# Mutations in a minibinder designed against UPF0434 protein A2Z04_06860

Target sequence: MPPTDTATSISESKHYAESELGGSVSKELLDILVCPLDKGPLELSANGKWLINRRNGYRYPIKDGIPIMLIEEGNKYKDPSLIIEPSTPPAA

Starting binder sequence: SNSNSESSSSEEKRRKKIKKILKLVLDNIDEIKEKNPDISDEIIEEGEKEIREYLEKGKYPSPEAKEKITILVTAALKNKEIKKKIQKIASS

Backbone model:
Amino acid sequence: MPPTDTATSISESKHYAESELGGSVSKELLDILVCPLDKGPLELSANGKWLINRRNGYRYPIKDGIPIMLIEEGNKYKDPSLIIEPSTPPAA
Amino acid sequence: SNSNSESSSSEEKRRKKIKKILKLVLDNIDEIKEKNPDISDEIIEEGEKEIREYLEKGKYPSPEAKEKITILVTAALKNKEIKKKIQKIASS
């Protein structure tokens, strides 16, 4: 086990309290980062703790400046009240 | 959301910072690959190619390209030294 990875990819083992999150993601990165589910844009939350998919309410926690960009994390913390632009279902 | 359009100078400045960050990711790609063995060689190579296409040819990445780039940038952020350099570029 390489102990230097700090936390050992612990991000998927439990829910993060919001007090554990932060370490902002820059606005420049937001132009290039996309949601792993629909490849669409993400919005940084006002408190700097989440990347939000405004189409489906998924939100990805940011821990120590690292967004945890896993679909299951986005689903785990999703908040439908954050939807502003509901996704158009793909023709699938 | 309907962002105010800073039509040219501000967007160009933002894109220059993005390119510096992506260049940093390329410069450290071997370390990123070594520290992230769960990322397949195919994803590493595809993301590297897409970054290089943007930096060298100015072709803005498609959503599919951004998906691969997102994986690499997120992996790069897990390295504390690379993360600090990314943050320094973003705040410059």
């Amino acid at each position: 086990m390489p102990p230097t990875d700090t936390a050992t990819s612990i991000s998927e083992s439990k829910h993060y309290a919001e007090s554990e999150l932060g370490g902002s993601v820059s606005k420049e990165l937001l132009d290039i980062l996309v949601c792993p589910l629909d490849k669409g844009p993400l919005e940084l939350s006002a408190n700097g703790k989440w990347l939000i998919n405004r189409r489906n309410g998924y939100r990805y926690p940011i821990k120590d400046g690292i967004p945890i960009m896993l679909i299951e994390e986005g689903n785990k913390y999703k908040d439908p009240s954050l939807i502003i632009e509901p996704s158009t279902p793909p023709a699938a | 959301s309907n962002s105010n359009s800073e039509s040219s100078s501000s967007e160009e400045k933002r894109r220059k910072k993005i390119k510096k960050i992506l260049k940093l990711v390329l410069d450290n790609i071997d370390e990123i690959k070594e520290k992230n063995p769960d990322i397949s060689d195919e994803i590493i190579e595809e993301g590297e190619k897409e970054i290089r296409e943007y930096l060298e040819k100015g072709k803005y990445p498609s959503p599919e390209a951004k998906e691969k780039i997102t994986i690499l940038v997120t992996a790069a952020l897990k390295n504390k030294e690379i993360k600090k350099k990314i943050q320094k570029i973003a705040s410059s």

The target, possibly a single domain, was UPF0434 protein A2Z04_06860 from unclassified Chloroflexota. Its site comprised a helical stretch including Glu28, Leu29, Asp31 and Ile32, and loop residues including Leu33, Val34, Lys39, Asp64 and Ile66. The 92-residue binder faced it with helices 1, 3 and 4 and a loop. All structures and binding outcomes here were computed, not measured. Mutations always refer to the binder.

## Step 1: p.Pro61Leu + p.Pro63Arg + p.Leu77Ile

If given these mutations, the starting design was predicted to bind far less strongly. Loop residue Pro61 had rested against target Ile32, which leucine only grazed, and neighboring Tyr60 lost its hydrogen bond to the target Asp31 backbone. Arg63 met the like-charged target Lys39, while Ile77 kept leucine's contact with target Ile66. Removing two prolines may have loosened the loop and the start of helix 3.

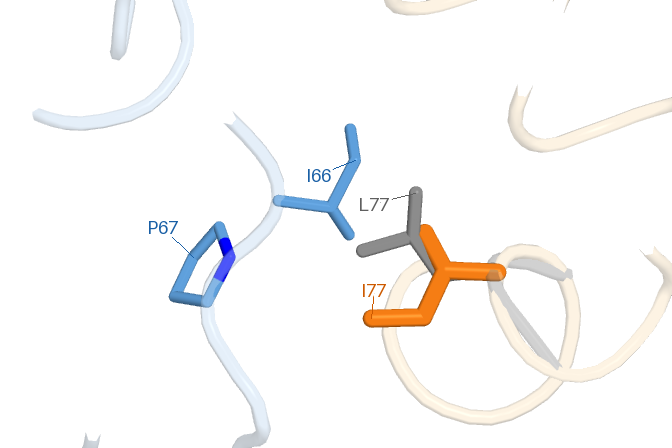
Binder p.Leu77Ile near target Ile66 and Pro67, with the old side chain gray, the new one orange and target residues blue. Dashes in these pictures mark polar contacts in a single prediction; the discussion ignores those that don't recur across predictions.

## Step 2: p.Lys66Tyr + p.Ile69Ser

This pair in helix 3 tended to worsen predicted binding greatly, leaving no reliable placement on the target. Lys66 had hydrogen-bonded to the target Asp31 backbone and lain against target Ile32 and Val34, whereas Ile69 had only brushed that isoleucine. A rigid ring probably could not reproduce lysine's flexible reach.

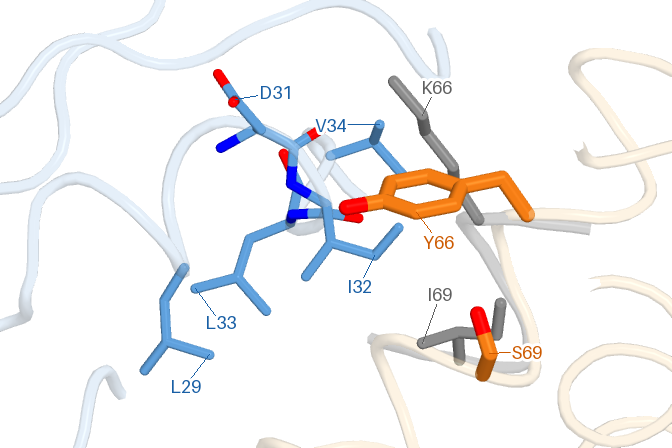
Binder p.Lys66Tyr + p.Ile69Ser beside target Asp31, Ile32 and Val34.

## Step 3: p.Lys17Asn + p.Ile21Tyr + p.Thr70Leu

Given these mutations, the variant was expected to fall far short of the best design so far, and its position was uncertain. In helix 1, Lys17 had formed a salt bridge with target Glu28, and Ile21 had contacted target Leu29. In helix 3, Thr70 had hydrogen-bonded to the backbone of target Ile32 and Val34, using a hydroxyl that leucine lacks. Any of these changes could have contributed.

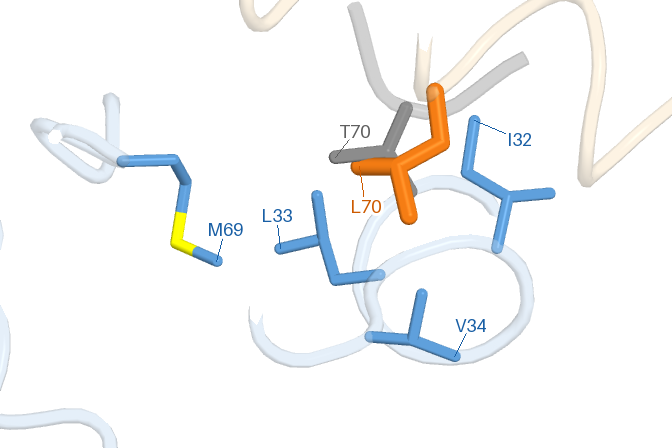
Binder p.Thr70Leu among target Ile32, Leu33, Val34 and Met69.

## Step 4: p.Ser8Pro + p.Ala90Val

For this variant, predicted affinity increased, and both mutations were carried forward. In helix 4, Ala90 had scarcely reached target Ser26 and Glu28, but the larger valine settled against the serine, plausibly filling space at the interface edge. Position 8 made no lasting contact in either form. The gain came although Lys17 lost its salt bridge to target Glu28.

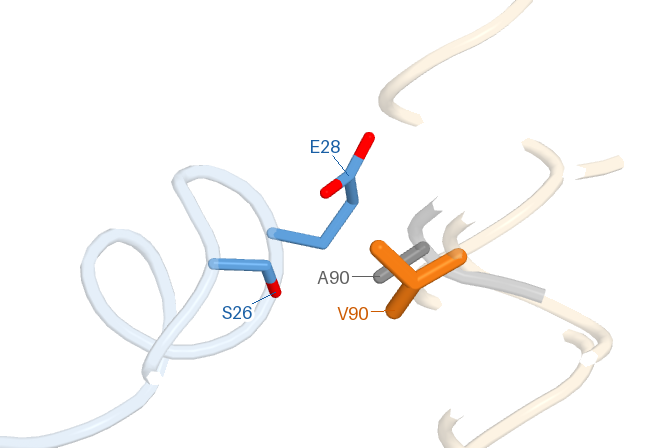
Binder p.Ala90Val next to target Ser26 and Glu28.

## Step 5: p.Ser5Asn + p.Ile69Val + p.Thr70Ser

Benchmarked against the best design so far, this variant ranked lower for predicted binding. Ser70 kept the hydrogen bond to target Val34 and the contact with Leu33, but lost threonine's bond to target Ile32 and its packing on Met69. Val69 only skimmed the target, and position 5 stayed clear. Threonine's methyl group may have helped seat the hydroxyl; added hydrophobic contacts elsewhere did not compensate.

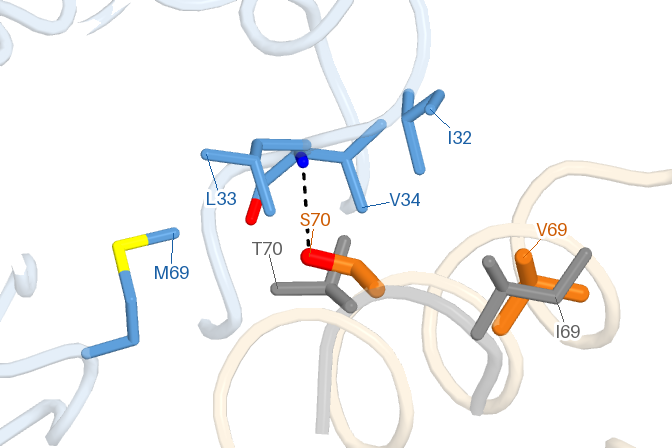
Binder p.Ile69Val + p.Thr70Ser near target Ile32, Leu33, Val34 and Met69.

## Step 6: p.Arg14Lys + p.Lys66Ile

Per the model, this pair probably lowered affinity sharply, and no dependable pose emerged. Arg14 in helix 1 had lain along target Lys27 and Glu28 and formed a salt bridge with Asp31. Lysine preserved that charge with less reach, while isoleucine at 66 had no amine for the target backbone. Both changes may have undermined the hold on target Asp31.

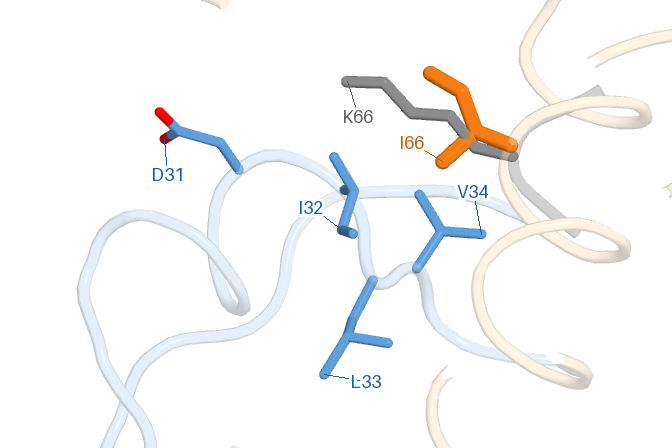
Binder p.Lys66Ile beside target Asp31, Ile32 and Val34.

## Step 7: p.Glu64Pro + p.Val73Phe

If it carried this pair in helix 3, the binder was predicted to bind much less strongly. Pro64 gave up glutamate's contact with target Lys39. Phe73 reached target Leu29 as well as valine's partner Leu33, but the binder shifted and Thr70 lost its bond to target Ile32. The ring may have been too bulky for close seating.

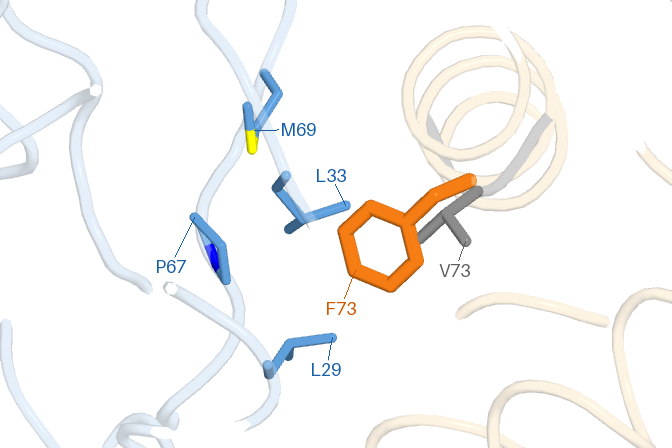
Binder p.Val73Phe near target Leu29, Leu33, Pro67 and Met69.

## Step 8: p.Leu22Trp + p.Tyr60Arg

These mutations tended to worsen predicted binding. Trp22 in helix 1 pressed on target Ile32, which leucine had hardly touched, while Lys66 lost its packing there. Arg60 dropped tyrosine's light contact with target Asp31. The tryptophan may have displaced useful packing as it added its own.

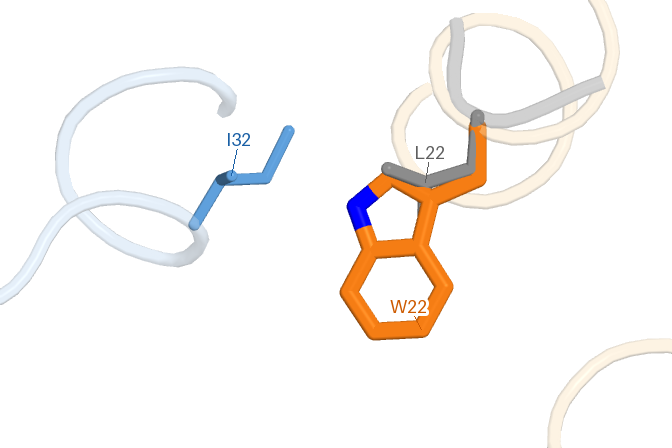
Binder p.Leu22Trp beside target Ile32.

## Step 9: p.Leu22Ile + p.Leu77Trp

Given this pair, the variant was expected to trail the best design so far by a wide margin, and could not be placed confidently. Leu22 had been marginal to the interface, whereas Leu77 in helix 3 had rested on target Ile66. Crowding by tryptophan was a possible cause.

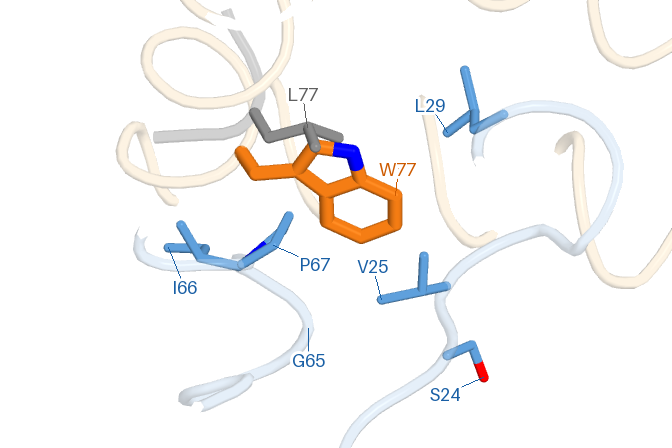
Binder p.Leu77Trp near target Val25, Leu29, Ile66 and Pro67.

## Step 10: p.Ile18Leu + p.Glu67Pro

For this variant, predicted affinity decreased greatly. Position 18 in helix 1 kept its contact with target Glu28 but exchanged Asp31 for Ile32. Pro67 touched target Val34 and Lys39 but could not make glutamate's salt bridge to the lysine. Proline may also have strained helix 3.

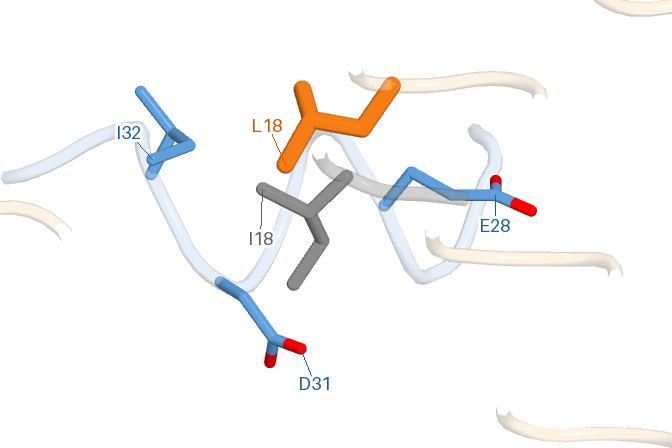
Binder p.Ile18Leu near target Glu28, Asp31 and Ile32.

## Step 11: p.Asp38Glu + p.Tyr60Met + p.Thr70Ser

Set against the best design so far, this variant ranked lower for predicted binding. Loop position 38 remained off the interface, and Met60 lost tyrosine's slight touch on target Asp31. Ser70 again lacked the bond to target Ile32 and the contact with Met69. This recurrence with different accompanying mutations suggested a preference for threonine.

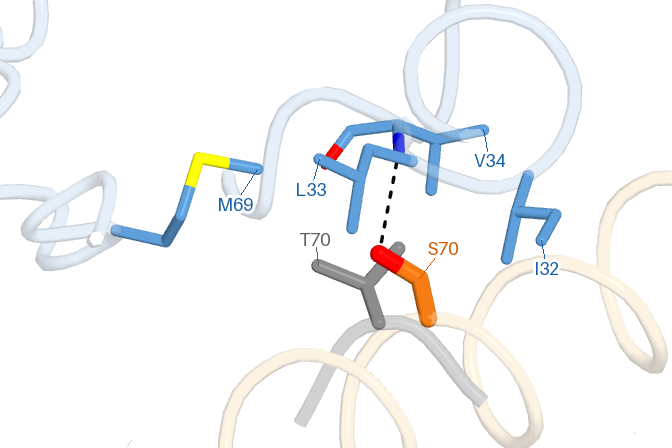
Binder p.Thr70Ser among target Ile32, Leu33, Val34 and Met69.

## Step 12: p.Ile18Ser + p.Ile21Tyr + p.Thr70Arg

Per the model, these mutations probably cut affinity severely, leaving the pose unresolved. Serine offered less surface where Ile18 had met target Glu28 and Asp31, and tyrosine added bulk near target Leu29. Arginine was likely too long to reproduce Thr70's close bonds to the target backbone.

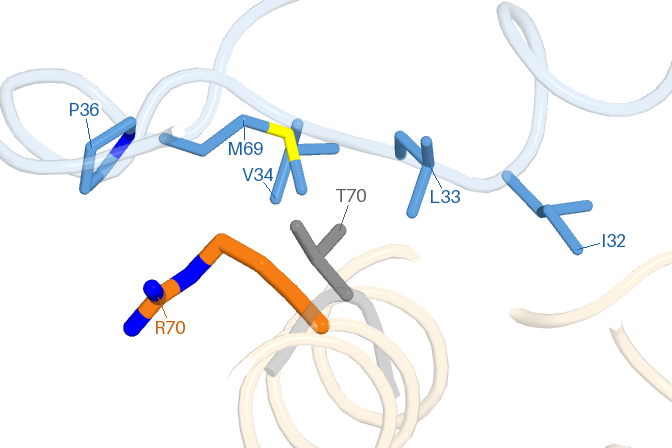
Binder p.Thr70Arg near target Ile32, Leu33, Val34 and Pro36.

## Step 13: p.Ser5Asn + p.Thr74Val + p.Lys78Arg

If mutated this way, the binder was predicted to bind more strongly, and all three changes were kept. In helix 3, Arg78 packed against target Ile66, which lysine had by then only grazed, and Leu77 switched from that residue to target Leu29. Val74, like threonine, lightly touched target Leu33, Ile66, Pro67 and Met69, a nonpolar patch that may have suited a methyl better than a hydroxyl. Asn5 made no stable contact, and no single mutation could be credited.

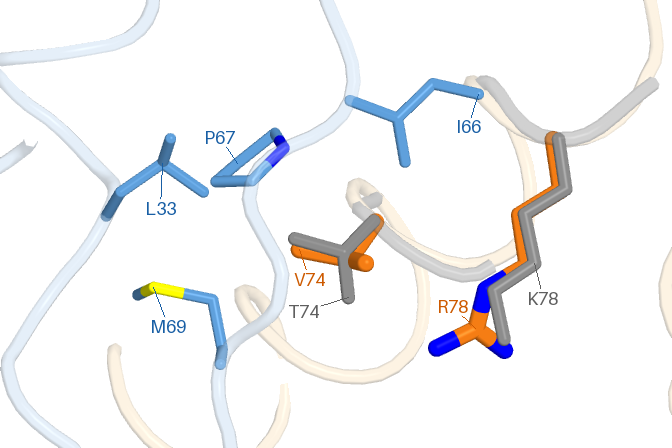
Binder p.Thr74Val + p.Lys78Arg near target Leu33, Ile66, Pro67 and Met69.

## Step 14: p.Lys16Arg + p.Lys66Arg + p.Ala75Gly

This set tended to leave predicted binding about the same and was not kept. Arg66 preserved lysine's contacts and added a hydrogen bond to the target Ile32 backbone, while Thr70 lost its own bond there. Positions 16 and 75 stayed off the target. A long, positive hydrogen-bond donor thus appeared sufficient at 66.

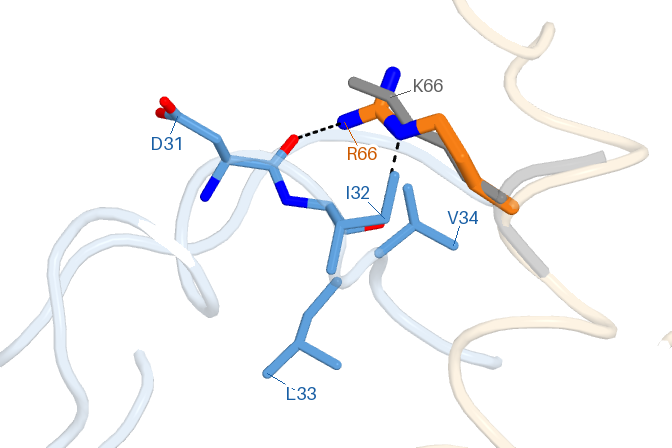
Binder p.Lys66Arg beside target Asp31, Ile32 and Val34.

## Step 15: p.Asn2Ser + p.Lys68Phe

Given this pair, the variant was expected roughly to equal the best design so far, which was retained. Neither position, one near the N-terminus and one in helix 3, engaged the target before or after. Leu77 regained contact with target Ile66 without evident benefit.

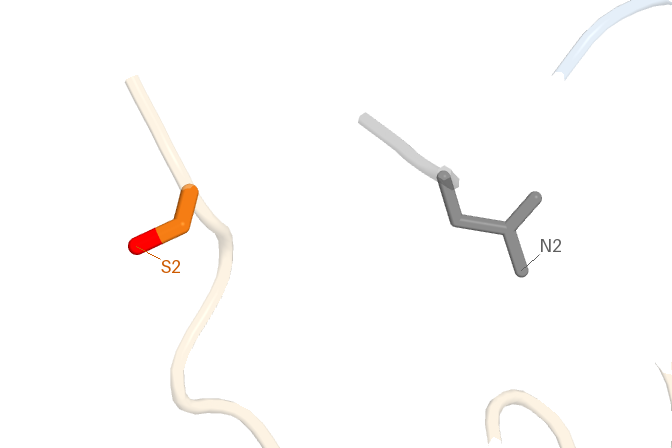
Binder p.Asn2Ser, with no target residue close enough to be drawn.

## Step 16: p.Glu64Trp + p.Thr70Leu + p.Leu77Tyr

For this variant, predicted affinity fell steeply, and no convincing pose remained. Glu64 had only brushed target Lys39, but Thr70 had bonded to the target backbone and Leu77 had contacted target Leu29. Losing the hydroxyl at 70 and adding aromatic bulk along helix 3 were both plausible causes.

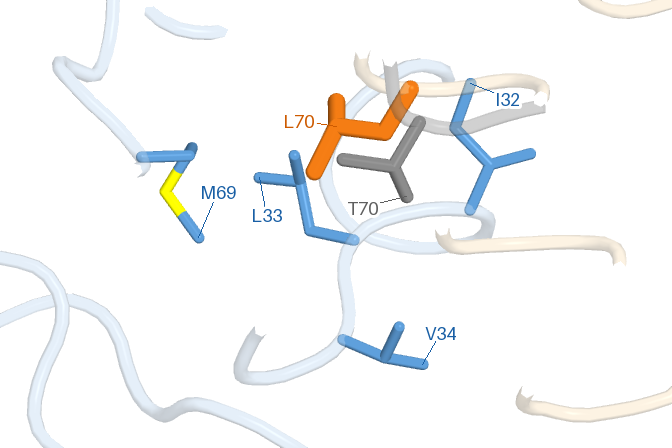
Binder p.Thr70Leu among target Ile32, Leu33, Val34 and Met69.

## Step 17: p.Glu64Arg + p.Lys83Asn

Benchmarked against the best design so far, this variant ranked about equally for predicted binding and was not adopted. Position 64 still only skimmed target Lys39, despite the charge reversal. Asn83 in helix 4 lost lysine's hydrogen bond to the target Asp64 backbone. That bond was either dispensable or offset as Val74 and Leu77 gained packing on target Met69 and Ile66, respectively.

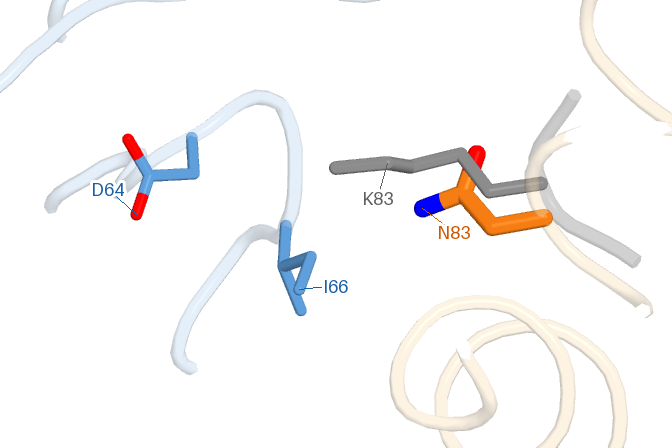
Binder p.Lys83Asn near target Asp64 and Ile66.

## Final design and the target's preferences

The best design overall came from step 13 and carried p.Ser5Asn + p.Ser8Pro + p.Thr74Val + p.Lys78Arg + p.Ala90Val. It was predicted to bind better than the start, with a confidently modelled interface.

Final binder sequence: SNSNNESPSSEEKRRKKIKKILKLVLDNIDEIKEKNPDISDEIIEEGEKEIREYLEKGKYPSPEAKEKITILVVAALRNKEIKKKIQKIVSS

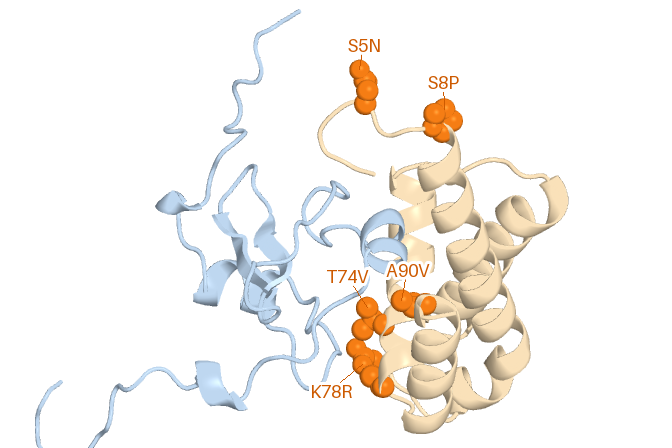
The final complex, with the target pale blue, the binder pale orange and side chains that differ from the start shown as orange spheres.

The predictions favored hydrogen bonds to the exposed target backbone from Asp31 to Val34, supplied by threonine at binder position 70 and lysine or arginine at 66, with Tyr60 and Pro61 alongside. Binder Arg14 and Glu67 provided complementary charges for target Asp31 and Lys39. Medium-sized aliphatic residues at binder positions 18, 21, 73 and 77 covered the target from Glu28 to Leu33. Further out, the favored design placed Val74 near the target's nonpolar loop, Arg78 on target Ile66 and Val90 on target Ser26.

The predictions disfavored variants that replaced binder Thr70, removed the charge at 66, put aromatic rings at 21, 73 or 77, or introduced proline at 64 or 67. Because every mutation came with others, these preferences remained inferences.